Engineer: What chemical problem does this site pose for a binder?

Analyst: It is mostly greasy, with aromatic rings, valines and prolines, but polar side chains and exposed backbone groups are scattered through it. A binder has to cover the hydrophobic part snugly and still give the polar groups partners. The target is molybdopterin converting factor subunit 1 from Rhodobacterales, a small protein of molybdenum cofactor synthesis. The binder is a nanobody.

Engineer: Here are the two chains, each numbered sequentially from its first residue.

Target: MQVYYFSWVREKVGTGQEEIQTNSNTVKDLIDELSSKGENYTLAFSNLEHIKVAVDQVFVSDFNHPIKNAKEIAFFPPVTGG

Starting nanobody, the first template: QVQLVESGGGLVQAGGSLRLSCAASGSISKLDFLGWYRQAPGKQREVVATSLDEVFAAYADSVKGRFTISRDNDKNTVDLQMNNLKPEDTADYYCRASKYSSDNYSPAYWGQGTQVTVSS

The two are predicted to dock like this:
């Protein structure tokens, strides 16, 4: 599965995309797996209220959303204005 | 400062198509989030589509496969092609832009909106 990072998430992770082989079943499980890859990932995912997700180009509101058949997942900041 | 002006709304029959256009007064190539939102009467405003960069976009589940967002940095526009329209797509449609902020949110720029009405 391809994982994309945008905006400040990309800057903290240090790359805009990567291929991940995973047995994670949900968005939350994937976030936990990614968070343990290294310090830059831990910092990027340290506050989940500041992370939005799209699965196969569809916004998800629930981190329990299944991903086992997903081809691509994007992580990005909230788009709400200040 | 970026100013946003929407156009292309109107009345259309179910199954029809409309193309919304959002013209920006400044360069959009440095903006992180360019998107379309909508608000139906009596409902909260919801995200319809977001352009995450020049090639990657995300959509609300209810419009995926029917709507396509595109940005054109040369024309400073963000368009929303809406196909196979349904009465439930009836809403005021708003263009929104914002820039990445590492510590906090930059102020969002909003257009004034364009009305879309889909009759059955």

Analyst: The structures are computer models, and each effect we discuss is computed from them, not measured.

Engineer: How does the template sit on the target?

Analyst: In the model, CDR2 does much of the work. Binder Phe56 covers target Tyr4, Phe6, Glu72 and Ala74, Leu52 meets Phe6 and Phe76, and Tyr59 pairs backbone to backbone with Gln57 and Phe59. From CDR1, Phe33 lies against Ser7, Phe76, Pro77 and Val79. In CDR3, the Arg96 side chain hydrogen-bonds to the backbone of Val79 and Thr80.

Engineer: The first candidate is Asp32His/Arg96Val, one mutation in CDR1 and one in CDR3. What happens?

Analyst: It is expected to bind about as strongly as the template, which stays. Asp32 rests against target Ser7, and His32 loses that contact. Val96 gives up Arg96's hydrogen bonds but touches Val79 through its hydrophobic side chain. Binder Leu34 also reaches Val79, while Phe33 lets go of Ser7, Phe76 and Pro77. New greasy contacts may offset the lost ones, though the pair can't be separated.

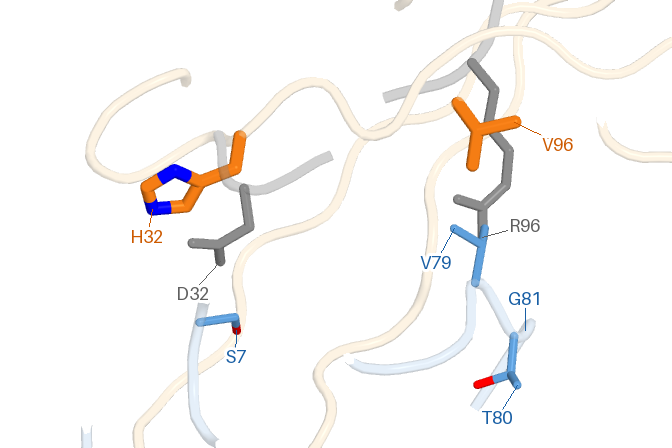
Asp32His/Arg96Val near target Ser7, Val79, Thr80 and Gly81, with old side chains gray, new ones orange and target residues blue. Throughout, dashed lines are the polar contacts of just the one model drawn; some don't hold up in repeat predictions, and the text doesn't count them.

Engineer: Next is Leu52Phe/Ala57Gly, both in CDR2. Does the template hold?

Analyst: No, this candidate is expected to be a stronger binder and becomes the template. Phe52 keeps Leu52's contacts with target Phe6 and Phe76, and Gly57 keeps the backbone hydrogen bond that Ala57 makes to Gln57. Nearby, binder Ala58 gains Gln57 while Asp53 loses Phe6. An aromatic ring suits a pocket edged by two phenylalanines, which may help, but the two mutations share the credit.

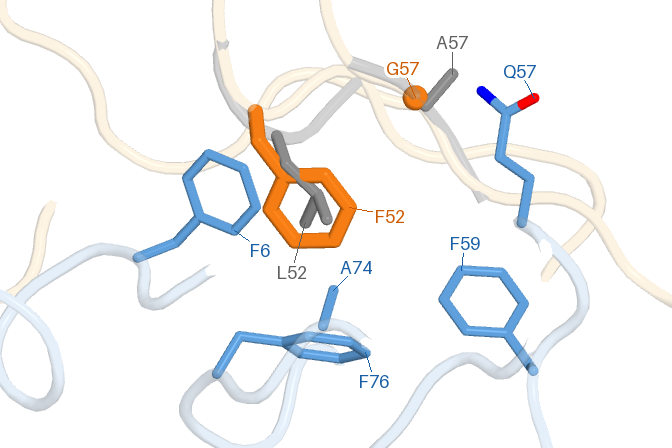
Leu52Phe/Ala57Gly near target Phe6, Gln57, Phe59, Ala74 and Phe76.

Engineer: Now Ala58Ser, also in CDR2, a change of one hydroxyl group. How does it fare?

Analyst: It is expected to be a much weaker binder, so the template stays. Ala58 lies against target Gln57 and Phe59. With Ser58 the nanobody is modelled in a different pose, where the serine side chain hydrogen-bonds to the backbone of Gly16 instead. The added polarity may suit the spot beside Phe59 poorly, but the contacts don't show why so small a change should move the whole binder.

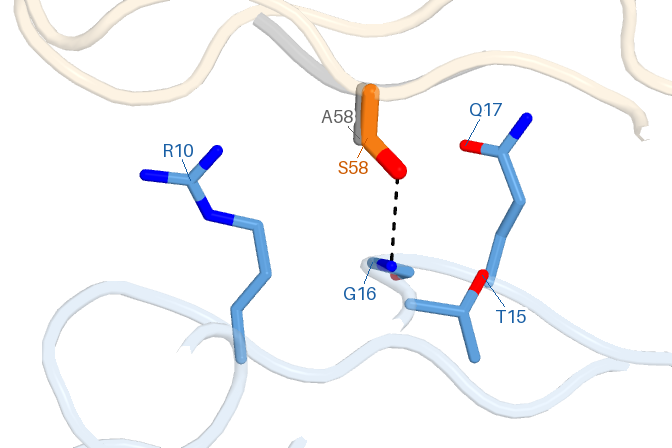
Ala58Ser near target Arg10, Thr15, Gly16 and Gln17, with the old binder laid onto the new pose.

Engineer: What about Tyr100Trp in CDR3, one aromatic for another?

Analyst: This candidate is expected to be a weaker binder, and the template is kept. Tyr100 touches target Pro77 and its side chain hydrogen-bonds to the backbone of Pro78. Trp100 keeps Pro77, adds Trp8 and makes a backbone hydrogen bond to Ser7, but the bond to Pro78 is gone. Losing that side-chain bond may cost more than the larger ring gains.

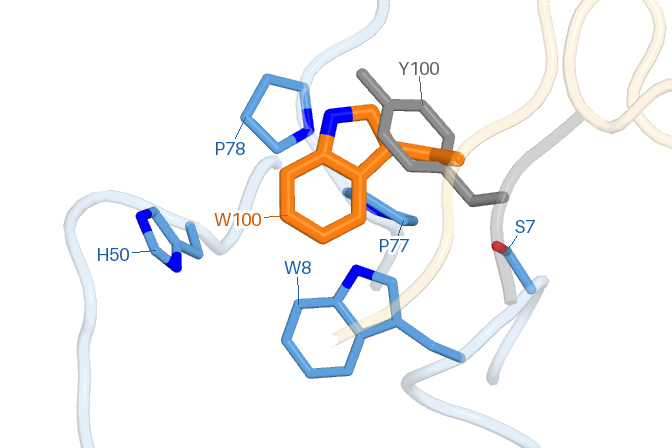
Tyr100Trp near target Ser7, Trp8, His50, Pro77 and Pro78.

Engineer: The next candidate returns to two positions at once: Asp32Thr/Ala58Trp.

Analyst: Much weaker binding is expected, and the template is unchanged. There, Asp32 hydrogen-bonds to target Ser7 and Ala58 sits on Gln57 and Phe59. For the double mutant the model settles on no trustworthy placement, so its new contacts can't be read. Tryptophan is far bulkier than alanine and may not fit where Ala58 lies, but Thr32 could share the blame.

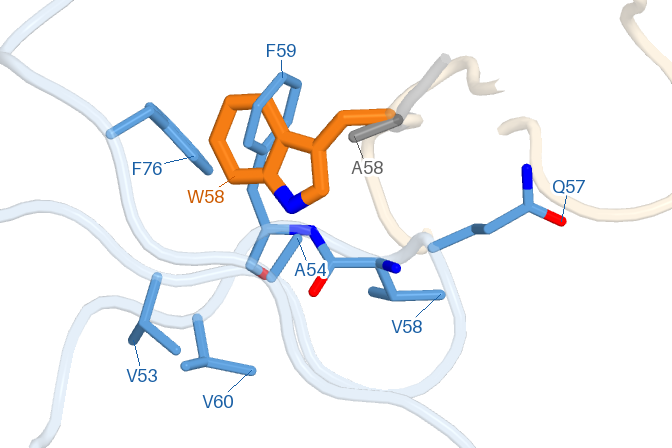
Ala58Trp near target Val53, Ala54, Gln57, Val58, Phe59, Val60 and Phe76, with the variant laid onto the earlier design's pose.

Engineer: Consider Phe56Asp/Ser102Ile, which puts a charge in CDR2 and a greasy side chain in CDR3.

Analyst: The pair is expected to be a much weaker binder, so it is not carried forward. Phe56 covers target Tyr4, Phe6, Gln57, Glu72 and Ala74. In the candidate the pose differs, and Asp56 is left with only a marginal contact to Arg10. Residue 102 touches the target lightly in both cases, near Trp8, Glu11 and Lys12 as serine and near Val58 and Phe59 as isoleucine. A negative charge is a poor substitute for a ring on a greasy surface that also holds Glu72, though the pairing leaves the share of each mutation open.

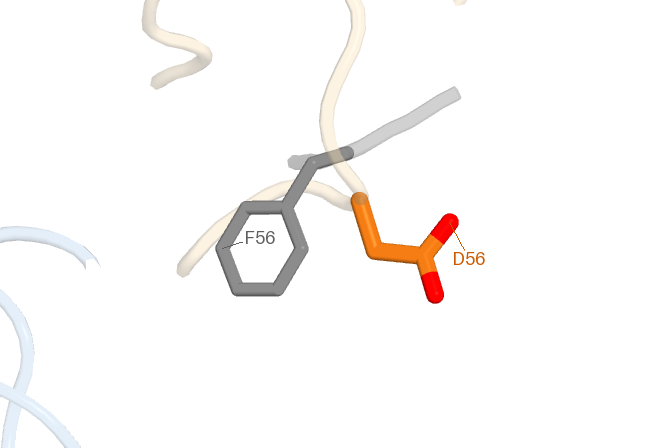
Phe56Asp, with the old binder laid onto the new pose and no target residue close enough to be drawn.

Engineer: Two methionines next: Thr50Met/Tyr59Met, at the two ends of CDR2.

Analyst: No real change is expected in binding strength, and the template stays. Thr50 only grazes target Phe59 and Val79, whereas Met50 lies firmly on Phe59. Met59 keeps the backbone pairing of Tyr59 with Gln57 and Phe59, as a backbone bond can survive a change of side chain. Elsewhere, binder Asp32 loses Ser7 and Phe56 loses Glu72, while Tyr100 gains Ser7 and a hydrogen bond to Glu11. These gains and losses may roughly cancel.

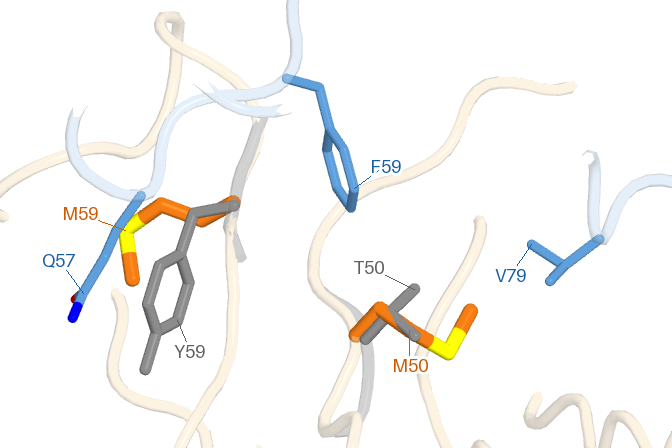
Thr50Met/Tyr59Met near target Gln57, Phe59 and Val79.

Engineer: Position 57 is glycine in the template. What does Gly57Thr do?

Analyst: It is expected to be neither stronger nor weaker to any meaningful degree, so glycine stays. Gly57 uses its backbone to hydrogen-bond target Gln57; Thr57 makes a bond to the same residue with its side chain. Around it, Phe52 gains Phe59 and Asp53 gains Phe6, while Asp32 loses Ser7. Keeping a polar link to Gln57 either way may explain the even result.

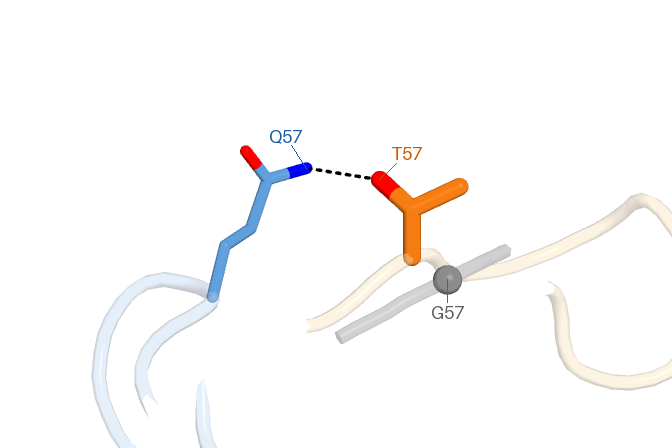
Gly57Thr near target Gln57.

Engineer: Leu34Met is in CDR1, one hydrophobic side chain for another. Does it matter?

Analyst: Yes, it is expected to be a stronger binder and is the new template. Neither Leu34 nor Met34 holds a lasting contact with the target. The differences lie elsewhere: binder Phe33 gains Phe6 and Tyr100 gains Ser7 and Glu11, while Phe56 loses Glu72 and Ala74. With contacts both won and lost, the model doesn't explain the improvement.

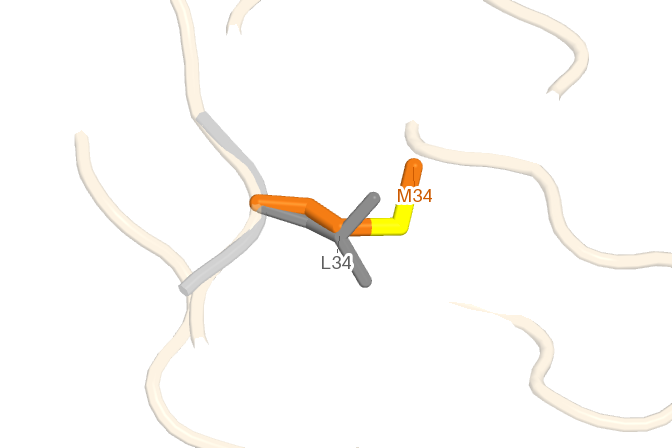
Leu34Met, with no target residue close enough to be drawn.

Engineer: On this new template, try Asp32Ile.

Analyst: The candidate is expected to be a much weaker binder, and Asp32 is retained. Asp32 hydrogen-bonds to target Ser7; Ile32 has no lasting contact. Phe33 also loses Phe76 and Val79, and Thr50 loses Phe59, although Phe56 regains Gln57, Glu72 and Ala74. A greasy side chain can't replace the polar link to Ser7. Since His32 also lacks that contact yet comes out even alongside Val96 in the starting design, hydrophobicity itself may be part of the trouble.

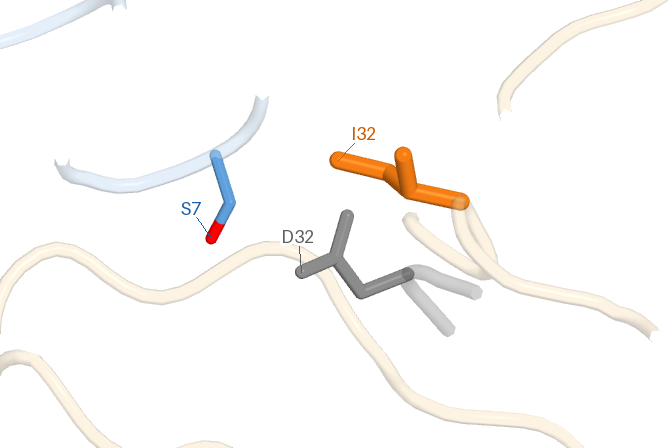
Asp32Ile near target Ser7.

Engineer: Asn104Thr, in CDR3, swaps one polar residue for a smaller one. What follows?

Analyst: Binding is expected to be about equal, and the template stands. Asn104 touches target His50 and hydrogen-bonds to it. Thr104 keeps the touch but not the bond. That bond may therefore contribute little here.

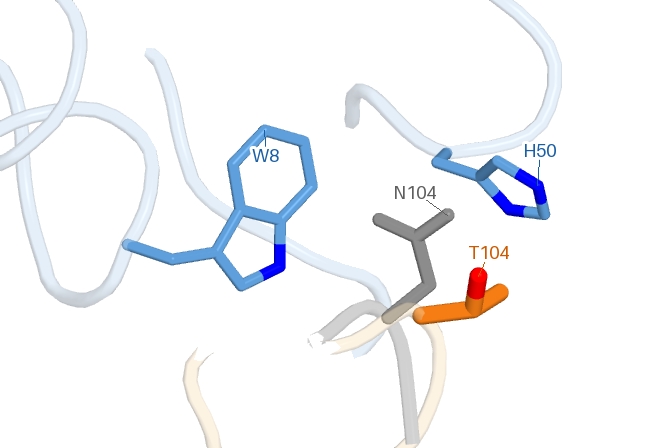
Asn104Thr near target Trp8 and His50.

Engineer: Arg96Ile/Ser101Met makes two CDR3 positions more hydrophobic.

Analyst: Together they are expected to make a weaker binder, so neither is kept. Arg96 touches target Val79 and its side chain hydrogen-bonds to that residue's backbone; Ile96 keeps only the touch. Met101, like Ser101, makes only slight contact, near Trp8 and now Ser7. Phe33 loses Phe6, Ser7 and Phe76. The lost hydrogen bond is not a full explanation, because Val96 also lacks it and comes out even in its own pair.

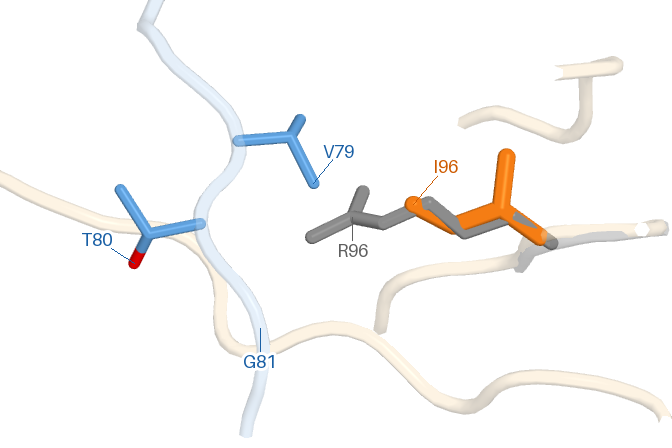
Arg96Ile near target Val79, Thr80 and Gly81.

Engineer: Then take position 101 alone: Ser101Phe.

Analyst: This too is expected to be a weaker binder, and serine remains. Both Ser101 and Phe101 only brush target Trp8, so the large ring finds no real footing. Thr50 loses Phe59 and Phe56 gains Ala74, shifts too modest to account for the result.

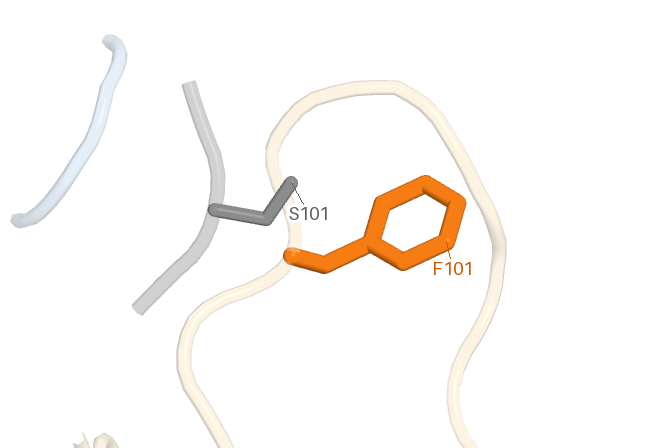
Ser101Phe, with no target residue close enough to be drawn.

Engineer: And Asp103Tyr, a little further along CDR3?

Analyst: Weaker binding is expected again, and the template keeps Asp103. Neither side chain has a stable contact with the target. The changes elsewhere match those of Phe101: Thr50 loses Phe59 and Phe56 gains Ala74. The contacts leave the cause unexplained.

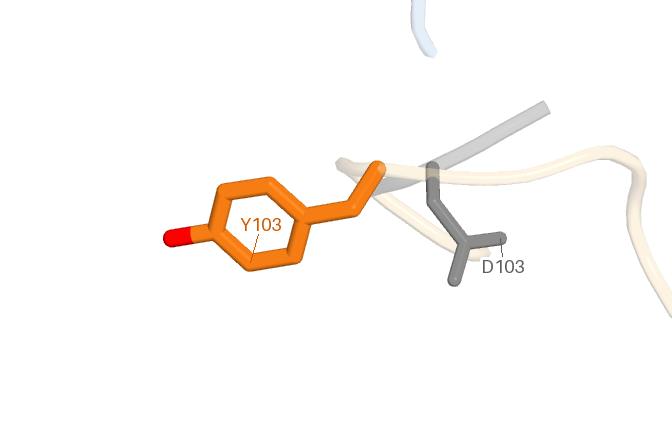
Asp103Tyr, with no target residue close enough to be drawn.

Engineer: What if CDR1 loses its ring, with Phe33Pro?

Analyst: That candidate is expected to be a weaker binder, so Phe33 stays. Phe33 spans target Phe6, Ser7, Phe76, Pro77 and Val79, while Pro33 has only a faint contact with Ser7. Asp53 gains Phe6 and a salt bridge with Arg10, but Asp32 loses its bond to Ser7. The smaller proline, without an aromatic ring, probably can't cover the same greasy patch.

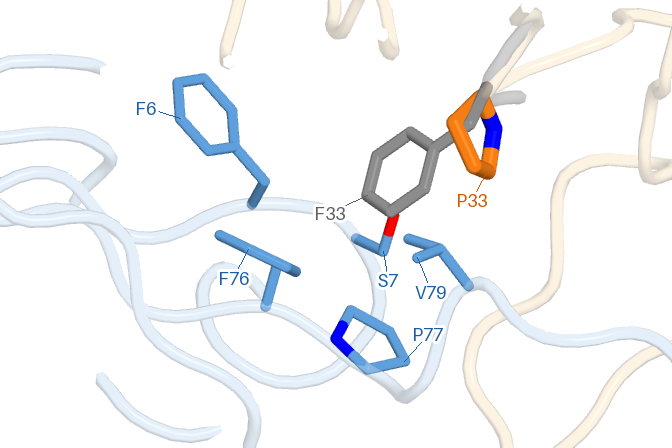
Phe33Pro near target Phe6, Ser7, Phe76, Pro77 and Val79.

Engineer: Phe56Tyr keeps a ring in CDR2 and adds a hydroxyl. How does it do?

Analyst: It is expected to be a stronger binder and replaces the template. Phe56 lies on target Tyr4 and Phe6. Tyr56 keeps both, adds Gln57, Glu72 and Ala74, and hydrogen-bonds to Glu72. The hydroxyl probably lets the residue satisfy a polar neighbour without giving up its aromatic cover.

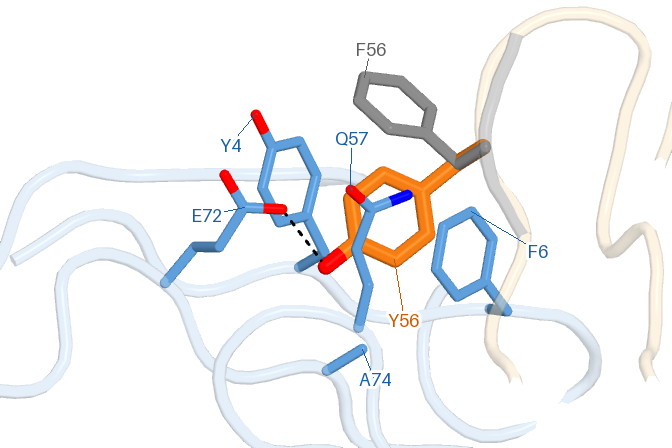
Phe56Tyr near target Tyr4, Phe6, Gln57, Glu72 and Ala74.

Engineer: Which design is best overall?

Analyst: This last template, carrying Leu34Met, Leu52Phe, Phe56Tyr and Ala57Gly. It is expected to be a much stronger binder than the starting nanobody, and its modelled interface is confident.

Final nanobody: QVQLVESGGGLVQAGGSLRLSCAASGSISKLDFMGWYRQAPGKQREVVATSFDEVYGAYADSVKGRFTISRDNDKNTVDLQMNNLKPEDTADYYCRASKYSSDNYSPAYWGQGTQVTVSS

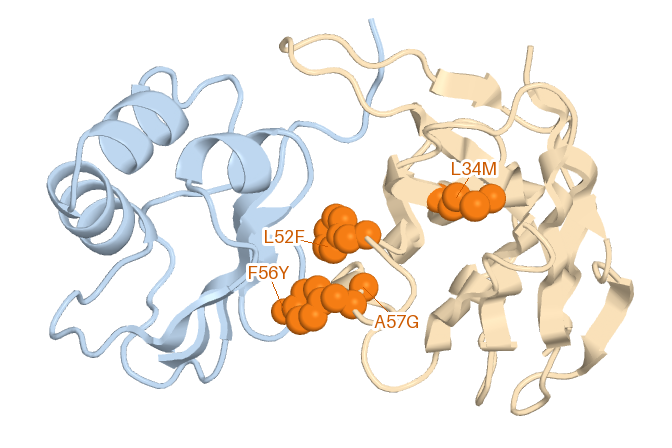
The whole final complex, target pale blue and binder pale orange, with side chains that differ from the start as orange spheres.

Engineer: So what does this target want from a binder?

Analyst: The predictions favor aromatic cover over the greasy centre. Position 33 wants phenylalanine rather than proline, and position 56 wants a ring, best as tyrosine, which also reaches Glu72. Phenylalanine at 52 looks good, though its gain is shared with Gly57. Position 58 favors small, nonpolar alanine: serine does much worse, and tryptophan fails in a pair.

Engineer: And the polar contacts?

Analyst: Keep Asp32 facing Ser7 and avoid isoleucine there. At 57, glycine and threonine both serve Gln57. The backbone pairing at 59 tolerates methionine, at least alongside Met50. Tyrosine is favored over tryptophan at 100, while asparagine and threonine look equal at 104. Arg96 is a reasonable choice, but its value is unsettled, as both replacements came in pairs.

Engineer: What about positions with little contact?

Analyst: They still count. The predictions favor Met34 over leucine, and disfavor a large aromatic at 101 or 103, without the contacts showing why. Aromatic residues pay where they meet the greasy surface, not wherever there is room to add one.